The binder covers a largely helical surface of a DUF982 domain-containing protein from Pseudomonadota, where charged side chains surround a small hydrophobic patch next to a loop. All structures and outcomes here are computed rather than measured, so every effect on binding is a prediction.

Target sequence: MQTAWFSKPVVVSVGVAGGIRNLSNTQQAIELLTTHWRDAGSLKHQSALRACRRAMSGDLPPEIAREAFVEAAREAHILVEQVQPDRE

Starting minibinder, 89 residues: SGYSKRILKKIMAHDRKRIKRLLKKGDVKKAEQAGRDLQEEGLDVDTPENKKLFVAFLAEQIKEAEKAGPKKFKKLIARLKALKKKVAQ

The binder's first helix lies along target Asp59, Leu60, Pro61, Ile64, Glu67, Ala68 and Glu71, while its second faces target Ser47, Arg50 and Arg54. Each trial makes one or two swaps in the template, the best design so far, and is compared with it. Swaps carry forward only when the design ranks better.

What happens with Gly2His and His14Arg? Binder Gly2 grazes target Leu43, Lys44 and Ser47, while His14 rests against target Leu60 and Pro61 and hydrogen-bonds to the Asp59 backbone. The pair ranks far worse, and the binder can no longer be placed reliably. Added bulk at position 2 or loss of the ring at 14 could be responsible.

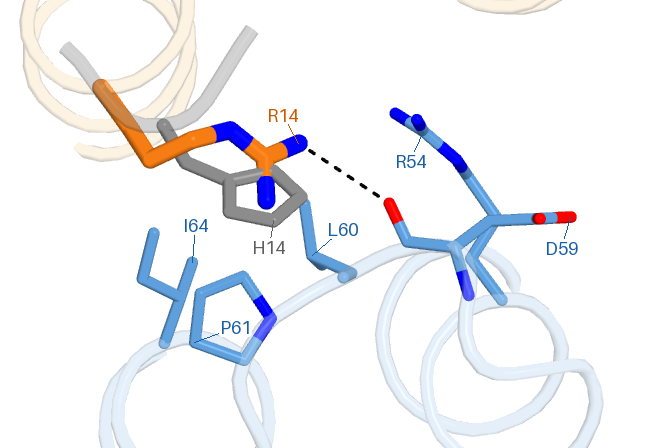
His14Arg, with the old side chain gray, the new one orange, and target Arg54, Asp59, Leu60, Pro61 and Ile64 blue. The close-ups each come from a single predicted structure, whose polar contacts are dashed; the text counts only contacts that most of the models share.

How do Ile7Arg and His14Tyr fare? Binder Ile7 nestles against target Glu67, Ala68 and Glu71, and His14 meets the target loop. Together they are predicted to destabilize the complex greatly, leaving no dependable model of it. Arginine may fit poorly in the isoleucine's place despite the nearby acids, though the swaps are not tested separately.

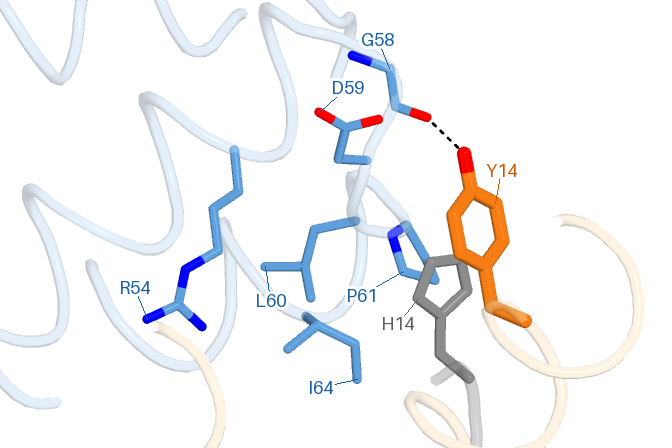
His14Tyr beside target Asp59, Leu60 and Pro61.

Does Val28Ile change anything? Binder Val28, in the second helix, makes no lasting contact with the target. The design ranks about the same, and the swap is not kept. Isoleucine also stays clear of the target, which probably explains the result.

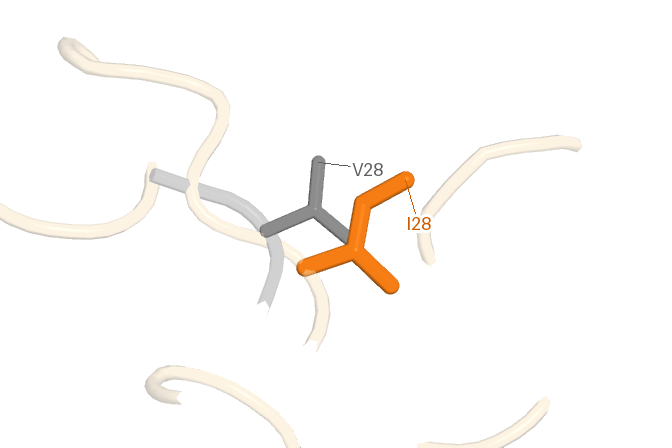
Val28Ile, with no target residue near enough to draw.

What follows from Ile7Ala and Leu43Arg? Binder Ile7 covers target Ala68 and the flanking glutamates, while binder Leu43 only brushes target Arg50. The result ranks far worse, with the binder's placement uncertain. Alanine may leave a gap in the packing, and the new arginine may repel Arg50.

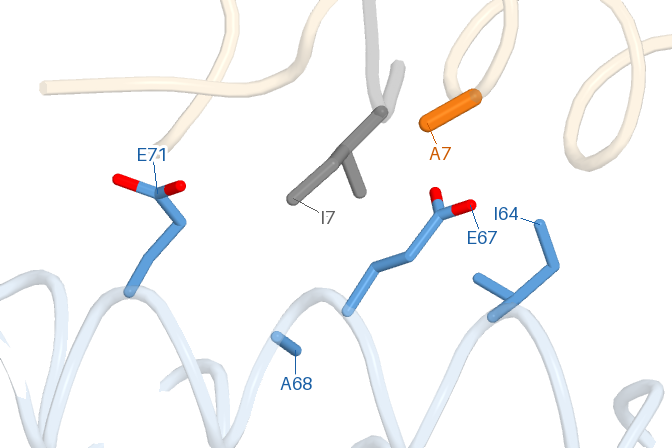
Ile7Ala among target Ile64, Glu67, Ala68 and Glu71.

What does Glu40Ala do? Binder Glu40, in the second helix, makes only glancing contact with target Arg50. The swap is predicted to stabilize the complex and enters the template. Ala40 now sits against Arg50. The glutamate forms no steady salt bridge there, so trimming it plausibly costs little and lets the arginine settle closer.

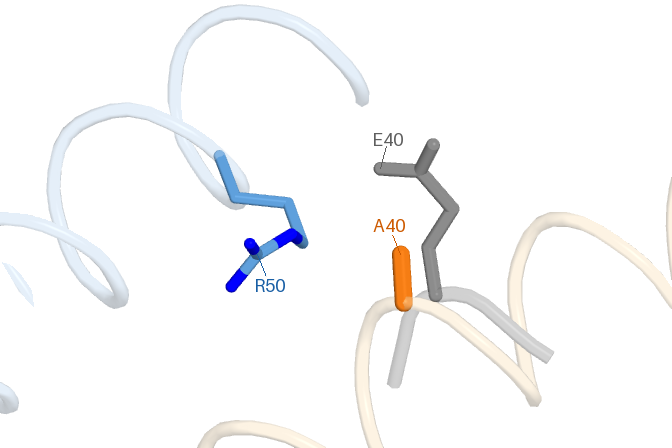
Glu40Ala next to target Arg50.

How does the template respond to Ser4Val and Ala40Leu? Binder Ser4, in the N-terminal loop, hydrogen-bonds to target Glu71, and Ala40 touches target Arg50. This design ranks far worse. Leu40 still meets Arg50, but Val4 loses the hydrogen bond and merely skims target Lys44. Binder Gly2 loses its bond to Lys44, and Tyr3 moves from target Ser47 to Glu71, suggesting a displaced loop.

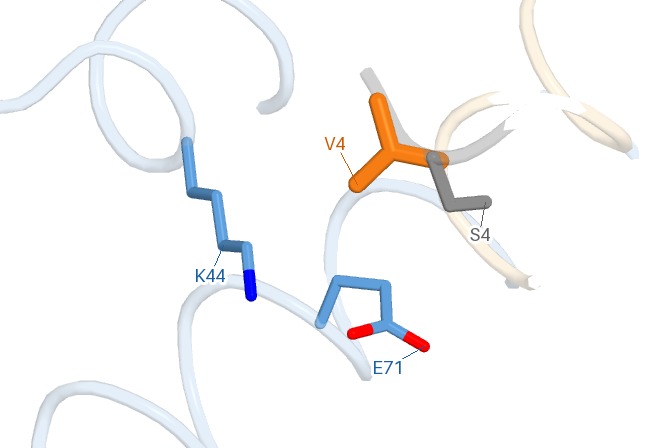
Ser4Val with target Lys44 and Glu71.

What is the effect of Asp37Asn? Binder Asp37, in the second helix, lies near target Asp59, another negative charge. The swap ranks worse. Asn37 hardly reaches target Arg54 and Asp59, and binder His14 stops packing against Asp59. Perhaps the charge offers some attraction to Arg54, but the contacts give no clear explanation.

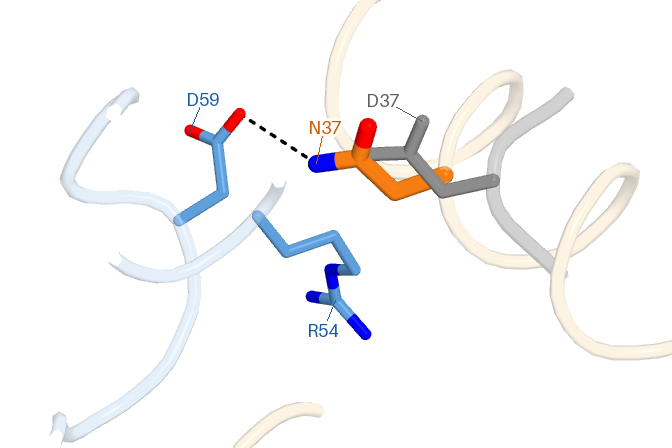
Asp37Asn near target Arg54 and Asp59.

Where do Ser1Thr and Lys10Ala leave the design? Binder Ser1 lightly touches target Leu43 and Lys44, while Lys10 lies across target Ile64 and forms a salt bridge with Glu67. A large destabilization is predicted. Thr1 gains a backbone hydrogen bond to Lys44 and Ala10 still touches Ile64, but the salt bridge disappears and binder Ile11 loses Ile64. Those losses probably outweigh the new bond.

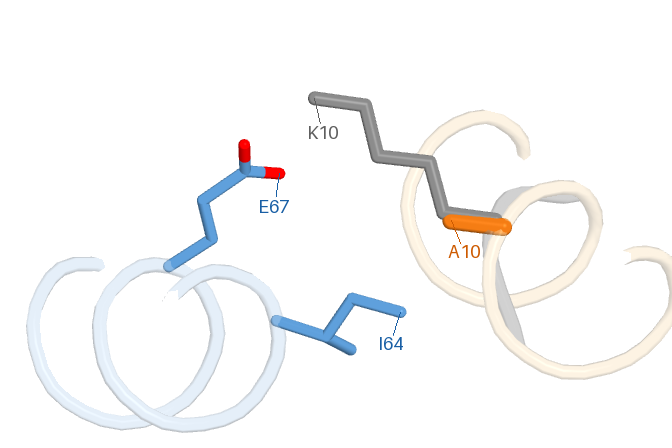
Lys10Ala facing target Ile64 and Glu67.

What comes of pairing His14Tyr with Glu41Val? Binder His14 contacts target Asp59, Leu60 and Pro61, with a hydrogen bond to the Asp59 backbone, and Glu41 forms a salt bridge with target Arg54. The pair ranks better and becomes the template. Both polar links go: Tyr14 lies against the same loop, and Val41 only grazes Arg54. Elsewhere, binder Tyr3 bonds to the target Ser47 backbone, binder Arg6 pairs with target Glu71, and binder Leu43 replaces Ala40 against target Arg50, though binder Asp44 loses its bond to Ser47. The gain may come from this wider resettling, and neither swap can claim it alone.

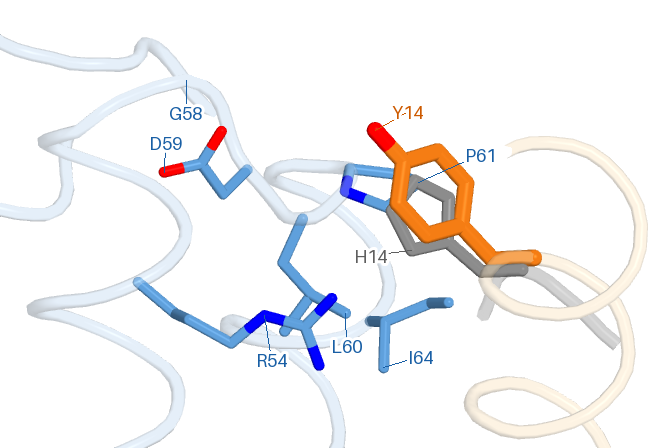
His14Tyr with target Arg54 and the loop from Gly58 to Pro61.

How do Ser1Leu and Ala40Thr compare? Binder Ser1 now shares a backbone hydrogen bond with target Lys44, and Ala40 just reaches target Arg50. They rank far worse. Leu1 keeps that bond and Thr40 rests against Arg50, so the contacts do not explain the drop.

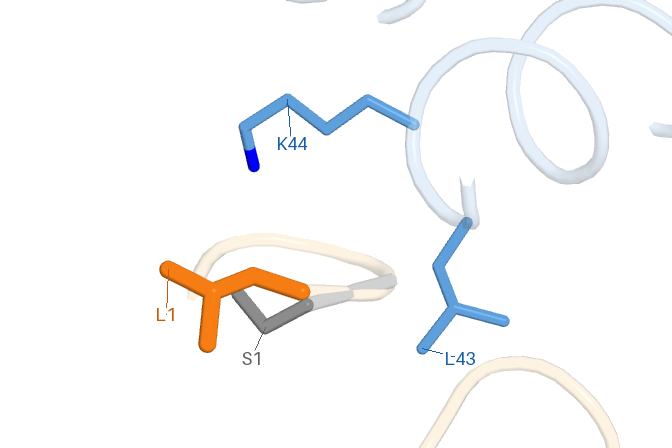
Ser1Leu beside target Leu43 and Lys44.

What does Asp37Asn do in this template? Binder Asp37 remains near target Asp59 but now lies against target Arg54 in a salt bridge. The ranking is essentially unchanged, so aspartate stays. Asn37 touches both residues only faintly, and the lost attraction may balance the relieved repulsion.

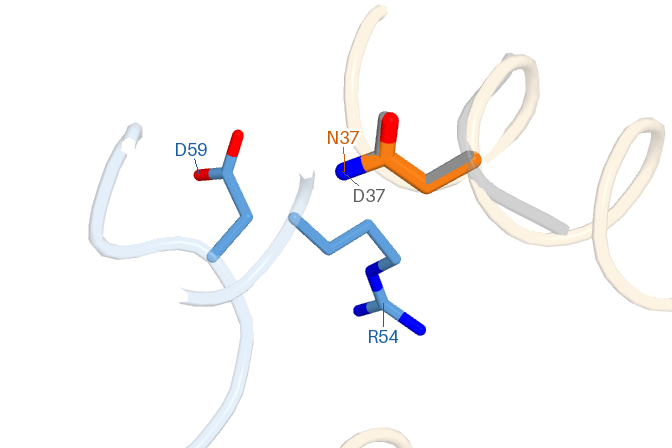
Asp37Asn alongside target Arg54 and Asp59.

What if Ser4Trp accompanies Tyr14His? Binder Ser4 bonds to target Glu71, and Tyr14 covers the target loop. The combination is predicted to destabilize the complex strongly. His14 recovers its bond to the target Asp59 backbone, and Trp4 lands on target Ser47 and Ala68. However, the Glu71 bond goes, binder Tyr3 leaves Ser47, and binder Gly2 releases target Lys44. As with valine, replacing Ser4 seems to dislodge the N-terminal loop.

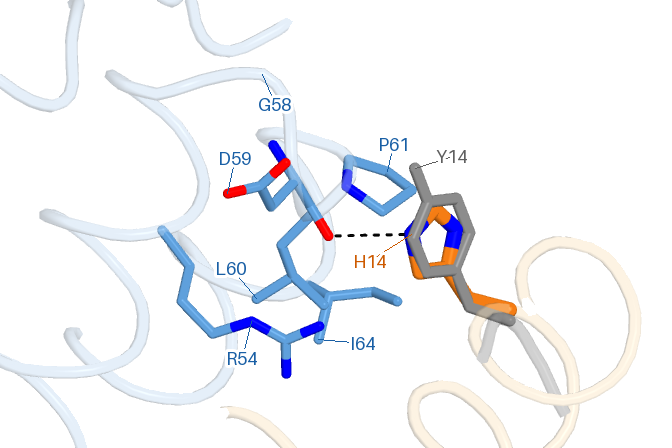
Tyr14His by target Asp59, Leu60 and Pro61.

How does Asp44Glu turn out? Binder Asp44 touches target Ser47 and forms a salt bridge with target Arg50. The swap ranks far worse. Glu44 keeps the bridge and adds a hydrogen bond to Ser47, but binder Leu43 leaves Arg50 and binder Asp46 leaves target Leu43. The extra methylene may hold this end of the helix away from the surface.

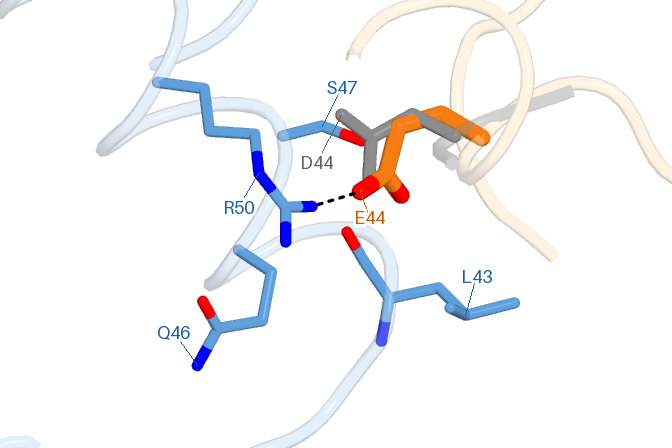
Asp44Glu with target Leu43, Gln46, Ser47 and Arg50.

What results from Gly2Gln and Ile7Asn? Binder Gly2 bonds through its backbone to target Lys44, and Ile7 sits among target Glu67, Ala68 and Glu71. The design ranks far worse and has no trustworthy docked arrangement. Arginine, alanine and asparagine at position 7 all share this result, suggesting a need for substantial hydrophobic packing, although each comes with a second swap.

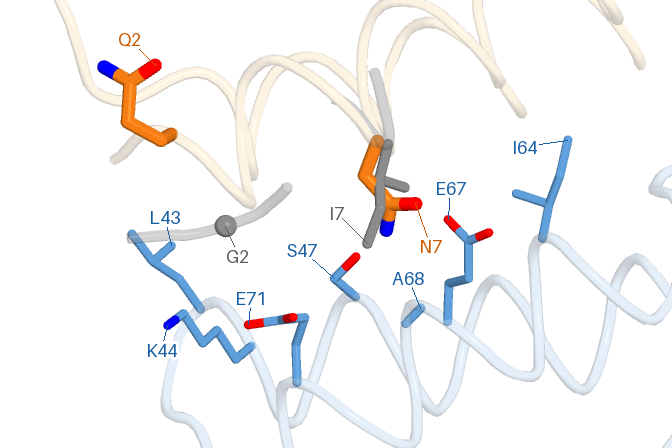
Ile7Asn and Gly2Gln with target Lys44, Ser47, Glu67, Ala68 and Glu71.

Where does Asp37Phe rank? Binder Asp37 pairs with target Arg54, close to target Asp59. It ranks worse. The ring lies against both residues, and binder Asp44 gains a hydrogen bond to target Ser47. Since asparagine removes the charge without penalty in this template, the likelier problem is a bulky nonpolar group between charged side chains.

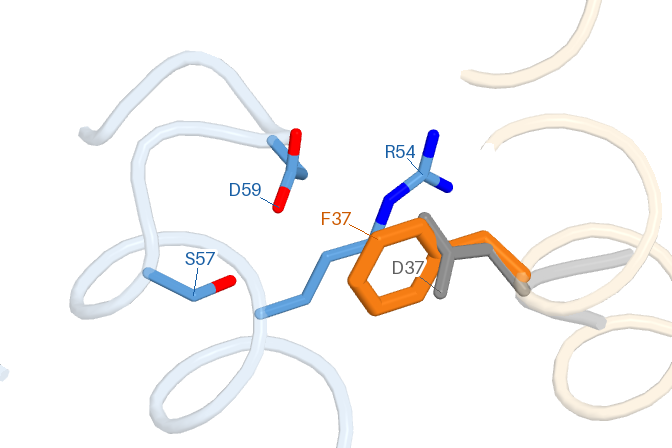
Asp37Phe near target Arg54, Ser57 and Asp59.

What do Gly2Phe and Arg6Lys bring? Binder Gly2 has its backbone bond to target Lys44, and Arg6 bridges target Glu67 and Glu71. The predicted effect is a much less stable complex. Phe2 keeps the bond and adds contact with target Leu43 and Ser47, but binder Asp46 loses target Leu43, and Lys6 reaches only Glu67. Arginine's broad charged group may span the two acids better, or phenylalanine may crowd its neighbors.

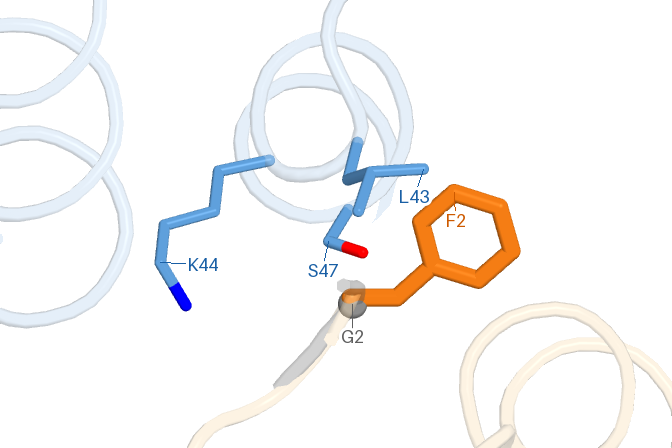
Gly2Phe beside target Leu43, Lys44 and Ser47.

How does Asp37Asn fare together with Asp44Ser? Binder Asp37 and Asp44 form salt bridges with target Arg54 and Arg50, respectively, and Asp44 also touches target Ser47. The pair is predicted to stabilize the complex, and both swaps join the template. Asn37 rests against Arg54, while Ser44 hydrogen-bonds to Ser47 and Arg50. Asp37Asn alone makes no difference in the same background, so the gain points to Ser44, at least alongside Asn37. Its short side chain probably suits the narrow space.

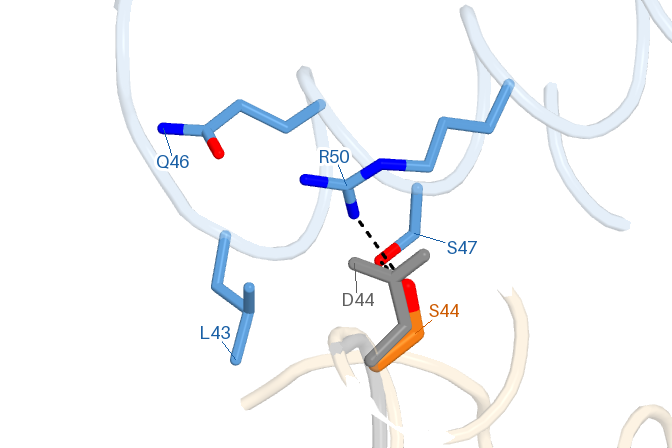
Asp44Ser facing target Leu43, Gln46, Ser47 and Arg50.

What happens with Tyr14Gly and Leu43Val? Binder Tyr14 lies over target Asp59, Leu60 and Pro61, and binder Leu43 leans on target Arg50. This variant ranks far worse, and its position on the target is uncertain. Both swaps remove packing surface, and glycine tends to weaken helices, so either could contribute.

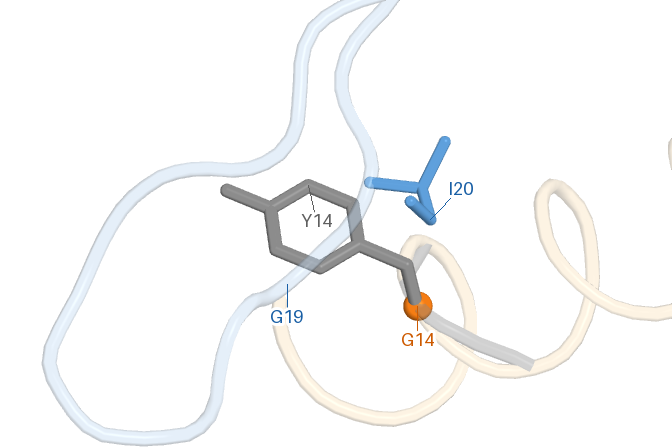
Tyr14Gly, with the old binder overlaid on the new pose and target Gly19 and Ile20 drawn.

What is the effect of Leu43Lys and Ser44Asp? Binder Leu43 contacts target Arg50, and Ser44 hydrogen-bonds to target Ser47 and Arg50. The design ranks worse. Lys43 still touches Arg50, Asp44 trades the serine's bonds for packing and a salt bridge, and binder Asn37 loses target Arg54. This fits a preference for serine, though placing lysine beside an arginine may also carry a cost.

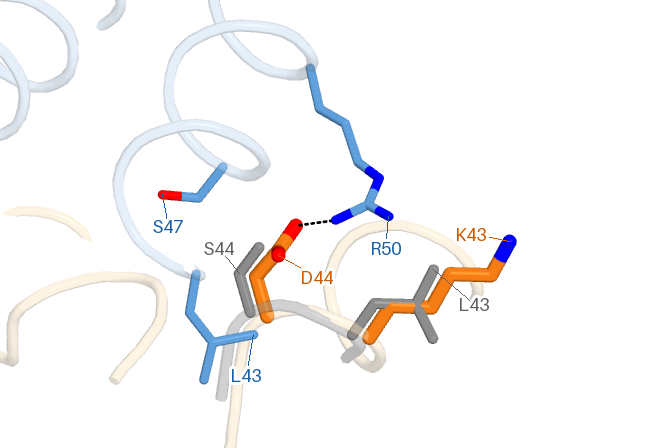
Ser44Asp and Leu43Lys with target Leu43, Ser47 and Arg50.

The best design overall carries His14Tyr, Asp37Asn, Glu40Ala, Glu41Val and Asp44Ser. It ranks far better than the start, and its interface is predicted with confidence.

Final sequence: SGYSKRILKKIMAYDRKRIKRLLKKGDVKKAEQAGRNLQAVGLSVDTPENKKLFVAFLAEQIKEAEKAGPKKFKKLIARLKALKKKVAQ

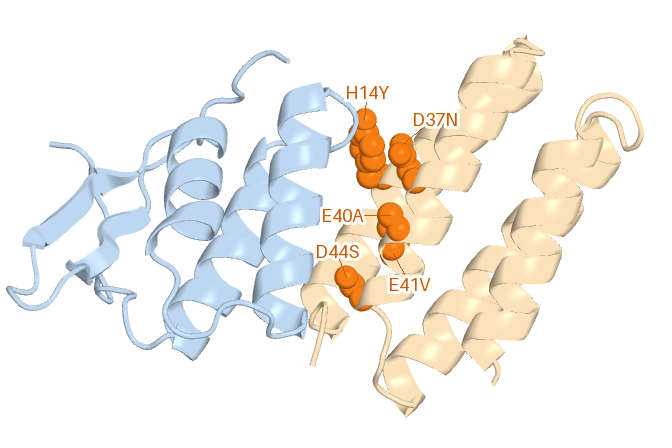
The whole final complex, with the target pale blue, the binder pale orange and side chains that differ from the start as orange spheres.

Against this target, the predictions favor a first helix with hydrophobic Ile7 and Ile11 over target Ala68 and Ile64, and a ring at position 14 on the target loop, best as tyrosine combined with Val41. Complementary charges surround this core: binder Arg6 and Lys10 face the target's Glu67 and Glu71 patch, binder Asp15 meets target Arg54, and binder Arg18 meets target Asp59. In the N-terminal loop, small Gly2 and Ser4 are favored, bonding to target Lys44 and Glu71 while binder Tyr3 sits on target Ser47.

On the second helix, the predictions favor uncharged side chains even opposite the target's arginines: small Ala40, nonpolar Leu43 and short, hydrogen-bonding Ser44, with Asn37 acceptable depending on its surroundings. They disfavor glutamate at binder position 44 and phenylalanine at 37. Less certainly, because the evidence comes from paired swaps, they also disfavor replacing Ile7, shortening Arg6 or Lys10, removing the ring at 14, and enlarging positions 1, 2, 4 or 40.